Researcher: The target is a DUF4259 domain-containing protein from Clostridiaceae.

Target sequence: MGIWGIDIFEDDLALDIKDMFEELVESGESIESAVSIVLEDFEESLEDFDEGATVVLALCELAAEKGNITEDLKSELSRLSSNNEYWNYLREESEALYEARRGLLNKLIKRI

Starting minibinder: QHVELSPEFYRAAERKRDEFRAFLEVVFTAKANREVARARSPRERERIRAKYRRRIVRHTEEFYLRLIRRERRDAKVALRRRRAAQ

Co-folded model of the target and the binder:
């Protein structure tokens, strides 16, 4: 059963992304390479209207913790920022979740 | 690349989906009843119940699709690792 919470990593998908990303980095992959591999392996989720936001936000936060948000992620983050349908949907589901994810997006955008 | 999943997986995923729906029905009925108790009109009560009915359907579908996407991803990763080891 999936966990639906306010924090980005209170979600089974985001934790799967974290596990894969951290494993790749620990094994010696560059941040750029690890991001590319995760985006490829999670492409079906990335293309989903709802899960795609989780993929982008979780992976951006992980990459930022390691020092930088890659060019691939900057592009995905910009697309997410402009996806008004997603943000309207999210606000209707939960104002609290909307505020948390919008705040995280704004923090991440300032770093690029 | 599309990976085909077994009929056994789909049967199991459908059982998990149905169990999850039953759980959501319990949880969201309780939440709906609490909000309805504070509603000020019949229209507000109906709006609240419709909201939770939509959430049950939507979350059930999301749960099912997440199971399928995760299984396809795992299969794709395993195949790639096998090919790289050859």
């Amino acid at each position: 059963m999936g966990i639906w919470g306010i924090d980005i990593f209170e979600d089974d998908l985001a934790l799967d992304i974290k596990d894969m990303f951290e494993e790749l980095v620990e094994s010696g992959e560059s941040i750029e390479s690890a991001v590319s591999i995760v985006l490829e392996d999670f492409e079906e989720s990335l293309e989903d209207f709802d899960e795609g936001a989780t993929v982008v936000l979780a992976l951006c936060e992980l990459a930022a913790e390691k020092g930088n948000i890659t060019e691939d992620l900057k592009s995905e983050l910009s697309r997410l920022s402009s996806n008004n349908e997603y943000w309207n949907y999210l606000r209707e589901e939960s104002e609290a979740l909307y505020e948390a994810r919008r705040g995280l997006l704004n923090k991440l955008i300032k770093r690029i | 690349q599309h990976v085909e999943l077994s009929p056994e997986f789909y049967r199991a995923a459908e059982r998990k989906r149905d169990e999850f729906r039953a759980f959501l029905e319990v949880v969201f009925t309780a939440k709906a009843n609490r909000e309805v108790a504070r509603a000020r009109s019949p229209r507000e009560r109906e709006r609240i119940r419709a909201k939770y009915r939509r959430r049950i359907v939507r979350h059930t579908e999301e749960f099912y699709l997440r199971l399928i996407r995760r299984e396809r991803r795992d299969a794709k990763v395993a195949l790639r690792r096998r090919r790289a080891a050859q």

Modeller: All structures and binding outcomes here are computed, not measured.

Researcher: Weaker or stronger: the binder with R66Q+R69K+R72Q?

Modeller: Much weaker, by prediction. These arginines on the binder's second helix form salt bridges with the target: Arg66 to Asp11 and Glu51, Arg69 to Asp48 and Glu51, and Arg72 to Glu44. The variant cannot be placed reliably. Losing positive charge against an acidic surface is a likely cause, though no single mutation can be blamed. The starting design remains the incumbent.

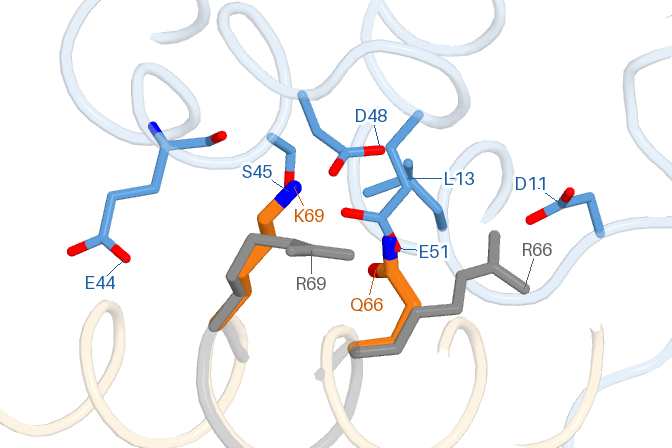
R66Q and R69K near target Asp11, Asp48 and Glu51, with old side chains gray, new ones orange and target residues blue. In every panel, a dashed line is a polar contact in that particular model; some don't hold up in repeat predictions, and the text doesn't count them.

Researcher: What verdict would you give R69E?

Modeller: Unfavourable; predicted binding goes down sharply. Binder Arg69 rests against target Glu44 and Asp48 while pairing with Asp48 and Glu51. Glutamate would put a negative charge among those carboxylates, and repulsion probably explains why no convincing complex emerges.

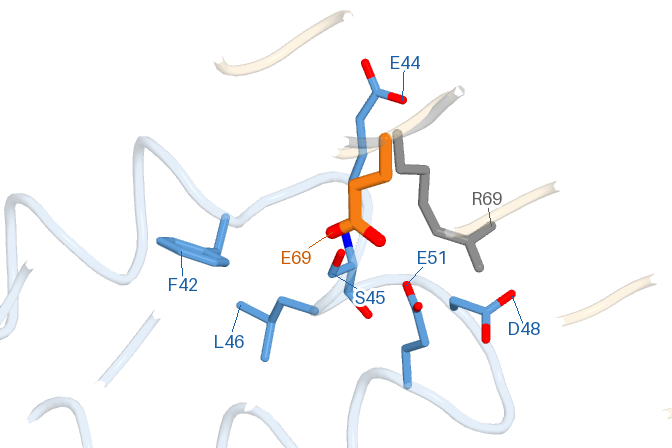
R69E beside target Glu44, Asp48 and Glu51.

Researcher: Summarise the binding consequence of R72P.

Modeller: Greatly reduced binding is predicted. Binder Arg72's salt bridge to target Glu44 is removed, and the docking becomes uncertain. Proline also lacks a backbone amide hydrogen and may distort the helix, so charge and shape could both contribute.

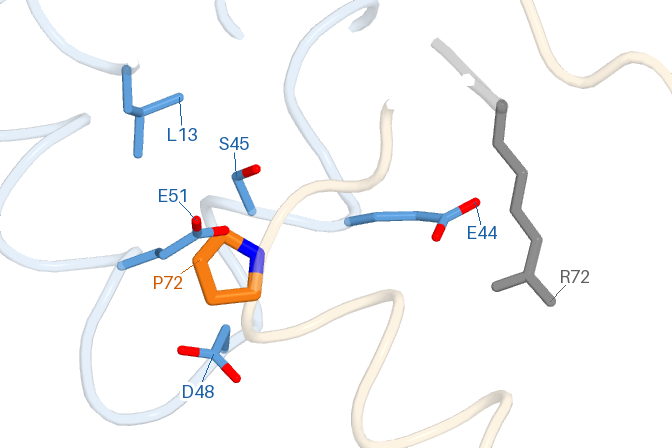
R72P with target Glu44 and Ser45.

Researcher: For L65Q, which way does binding move?

Modeller: Upward: predicted binding improves, and this candidate becomes the incumbent. Neither leucine nor glutamine at this second-helix position keeps contact with the target. Elsewhere, binder Arg66 gains a salt bridge to target Asp50, and binder Val77 settles against target Met20. The benefit seems indirect, perhaps through how the helix sits.

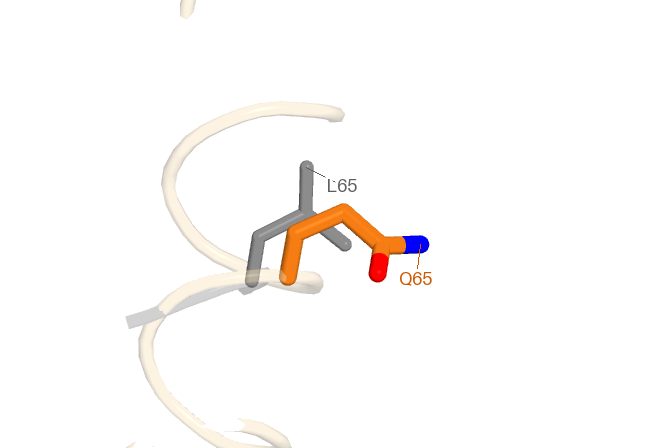
L65Q, with no target residue close enough to draw.

Researcher: Does adding L24A leave binding intact?

Modeller: Yes, and it is predicted to improve it, so the incumbent now carries L24A+L65Q. Position 24, on the binder's first helix, has no lasting target contact before or after. Binder Arg55 gains a hydrogen bond to the backbone of target Glu92, while binder Arg66 loses its bridge to target Asp50. A smaller side chain may adjust helix packing, but the contacts do not clearly explain the gain.

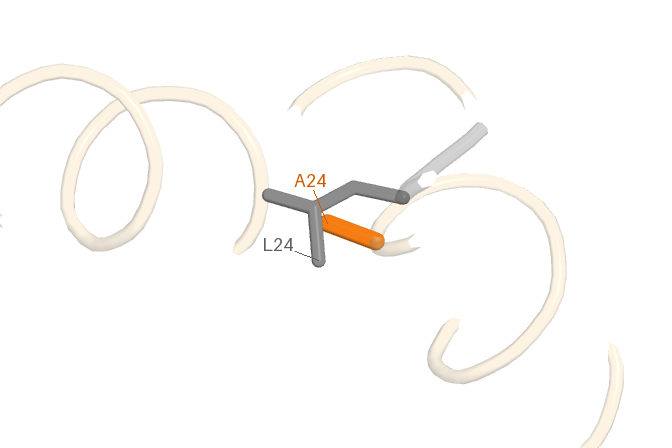
L24A, without any target residue in drawing range.

Researcher: Is the binder weaker or stronger with R69N+K76R+V77M?

Modeller: Far weaker, as modelled. In the incumbent, Lys76 hydrogen-bonds to the backbone of target Glu40 and leans on Asp41, while binder Val77 touches target Met20 and Asp41. This candidate has no dependable placement. Losing binder Arg69's salt bridges could be enough, but the two bulkier replacements may also fit poorly.

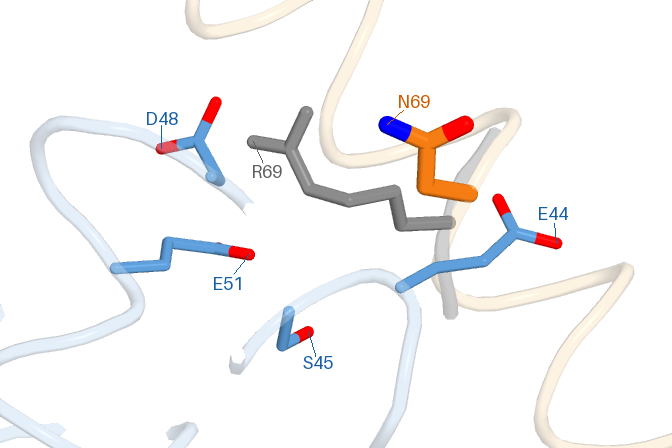
R69N near target Glu44, Asp48 and Glu51.

Researcher: What is your verdict on K76A?

Modeller: Unfavourable; computed binding falls steeply. Alanine cannot reproduce binder Lys76's hydrogen bond to the target's Glu40 backbone, and offers little surface to neighbouring Asp41. No clear bound arrangement remains, suggesting that lysine's reach, charge or both matter here.

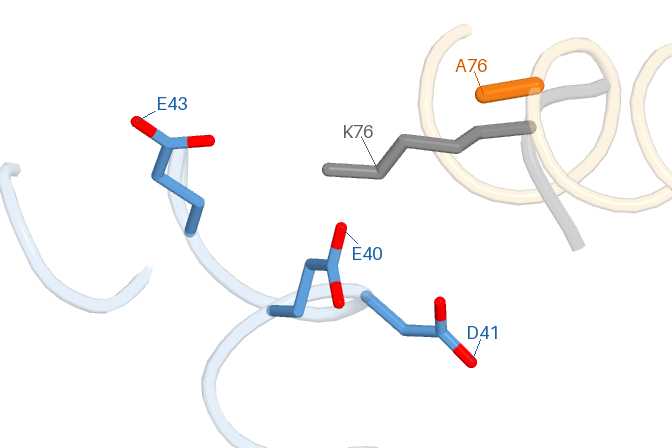
K76A with target Glu40, Asp41 and Glu43.

Researcher: Sum up what R70H does to binding.

Modeller: Much reduced binding is expected. The incumbent's Arg70 only grazes target Asp16, although they form a salt bridge in the starting design. So slight a contact does not explain why the histidine variant lacks a reliable pose. Histidine is shorter and mostly neutral, so longer-range attraction may be lost.

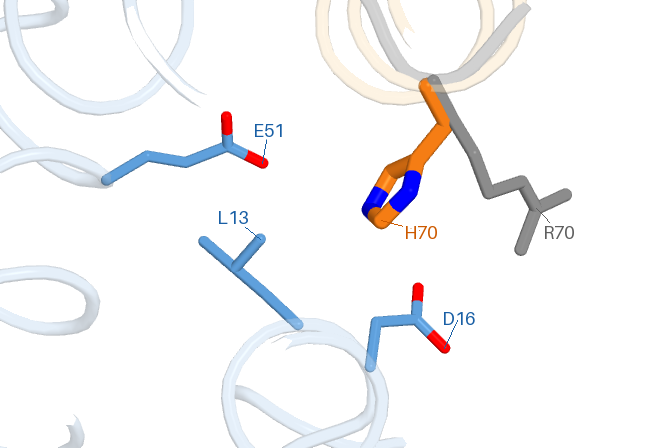
R70H near target Leu13, Asp16 and Glu51.

Researcher: In which direction, if any, does K76H shift binding?

Modeller: Downward: predicted binding deteriorates severely. Where binder Lys76 engages target Glu40 and Asp41, histidine yields no trustworthy complex. Its ring can donate a hydrogen bond, yet it fares badly like alanine, which points to a need for a long, flexible, positive side chain.

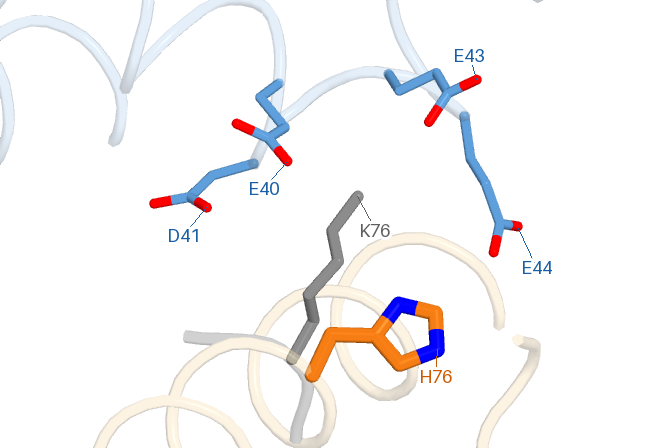
K76H beside target Glu40, Asp41 and Glu44.

Researcher: Does F28W+R69K+R70I leave binding intact?

Modeller: No, it badly impairs predicted binding. Phe28, on the incumbent's first helix, lies against target Trp4, and tryptophan adds bulk there. Binder Lys69 retains charge but lacks arginine's broad group for spanning target Asp48 and Glu51, while binder Ile70 gives up charge near target Asp16. The variant's position is unresolved, and these effects cannot be separated.

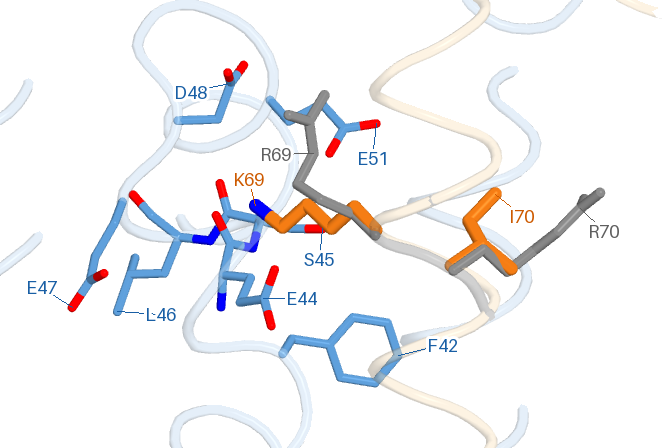
R69K and R70I with target Glu44, Asp48 and Glu51.

Researcher: Weaker or stronger with R73L?

Modeller: Much weaker in the prediction. Binder Arg73 forms a salt bridge with target Asp16 and lies across Asp41 and Phe42. Leucine could in principle suit the aromatic ring, but no credible docking results. Hydrophobic contact alone apparently cannot replace arginine's length and charge.

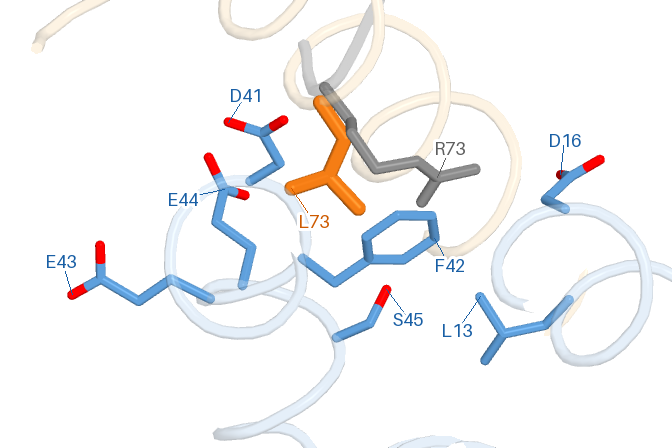
R73L among target Asp16, Asp41 and Phe42.

Researcher: How would you judge R58I+R66E+R69S?

Modeller: Unfavourably; modelled binding drops a long way. Binder Arg58 touches target Tyr89 and pairs with Glu93, while binder Arg66 and Arg69 share target Glu51. All three positive charges go, a negative one arrives, and the binder has no settled pose. Poorer charge matching is plausible, though each mutation's share is unknown.

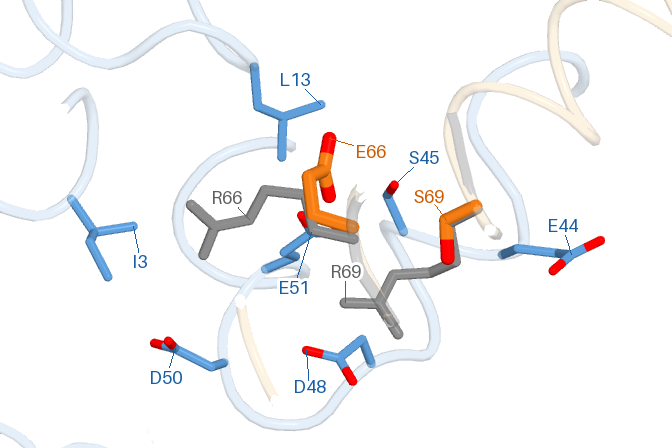
R69S and R66E near target Asp48, Asp50 and Glu51.

Researcher: What is the binding consequence of R70H+R72F+R73L?

Modeller: Heavily reduced binding, by prediction. This removes the binder arginines facing target Asp16 and Glu44, leaving the complex ill defined. R70H and R73L are each damaging alone, so the result says little about phenylalanine at position 72.

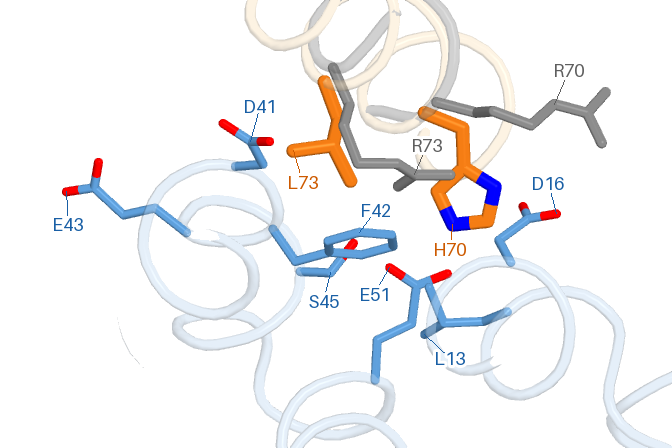
R73L and R70H with target Asp16, Asp41 and Phe42.

Researcher: Give the direction of any binding change for R66N+R69M+K76L.

Modeller: Downward: computed binding deteriorates greatly. Neutral replacements cannot keep the salt bridges to target Asp48 and Glu51, and leucine's side chain cannot hydrogen-bond to target Glu40. No firm placement emerges. That fits the earlier losses at binder positions 69 and 76, without isolating position 66.

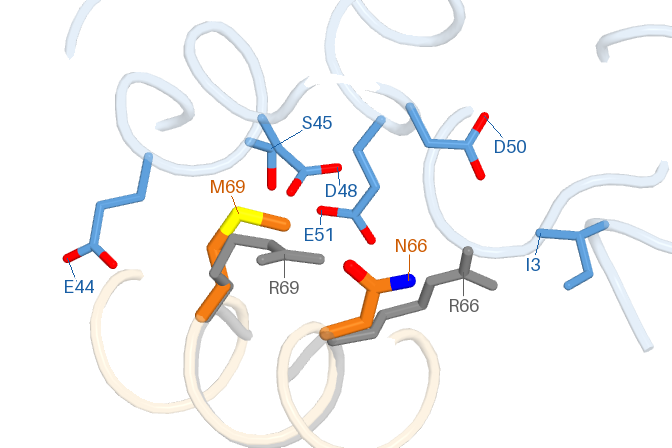
R69M and R66N beside target Glu44, Asp48 and Glu51.

Researcher: Does V57P+E62Q+A75I leave binding intact?

Modeller: Yes, and predicted binding improves, so all three join L24A+L65Q in the incumbent. Binder Glu62 sits near the like charge of target Asp50. Glutamine removes that charge and hydrogen-bonds to target Tyr89, as glutamate does in the starting design. Binder Arg73 also gains a hydrogen bond to target Ser45. Positions 57 and 75, on the same binder helix, have no persistent target contact either way. Relief of repulsion is a reasonable inference, but E62Q is never tried alone.

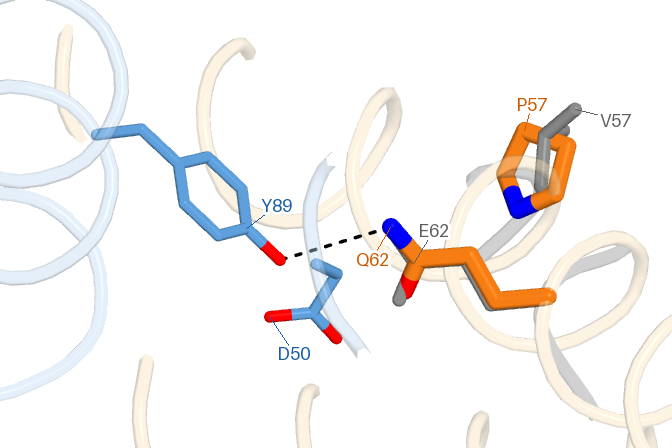
E62Q and V57P with target Asp50 and Tyr89.

Researcher: Does R80Q make the binder weaker or stronger?

Modeller: Far weaker, as predicted, so the incumbent stands. Binder Arg80, late in the second helix, rests on target Ile37 and Asp41 and forms a salt bridge with the latter. With glutamine, the binding geometry is uncertain. A shorter, neutral side chain probably cannot supply both the packing and the ion pair.

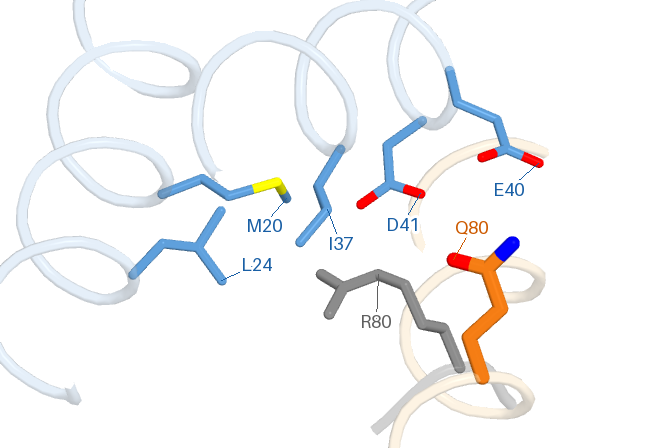
R80Q near target Ile37, Glu40 and Asp41.

Researcher: Which design is best overall?

Modeller: The one carrying L24A+V57P+E62Q+L65Q+A75I. It has a confidently modelled interface and far better predicted binding than the start.

Final sequence: QHVELSPEFYRAAERKRDEFRAFAEVVFTAKANREVARARSPRERERIRAKYRRRIPRHTEQFYQRLIRRERRDIKVALRRRRAAQ

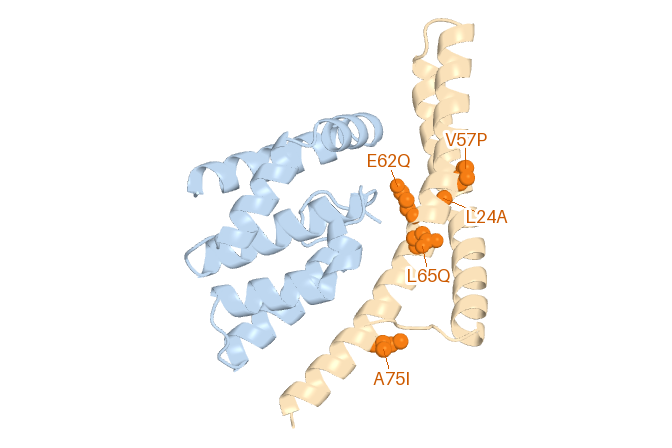
The whole final complex, with the target pale blue, the binder pale orange and side chains that differ from the start as orange spheres.

Researcher: What does this target want from a binder?

Modeller: The predictions favour a helix presenting long, positive side chains to its acidic surface. Single mutations best support binder Arg69 at target Asp48 and Glu51, Arg70 and Arg73 at target Asp16, Lys76 at target Glu40 and Asp41, and Arg80 at target Asp41. Binder Arg72 pairs with target Glu44, though its only isolated replacement is proline. Binder Arg55, Arg58, Arg66 and Arg81 add salt bridges whose individual value is untested, while Phe20 and Val77 provide hydrophobic contact with target Met1 and Met20, respectively.

A neutral hydrogen-bonding residue appears to suit binder position 62, near target Asp50 and Tyr89, and mutations away from the contacts, such as L24A and L65Q, can help. The predictions argue against shortening, neutralising or reversing the positive side chains from positions 69 to 80, or putting proline within that stretch.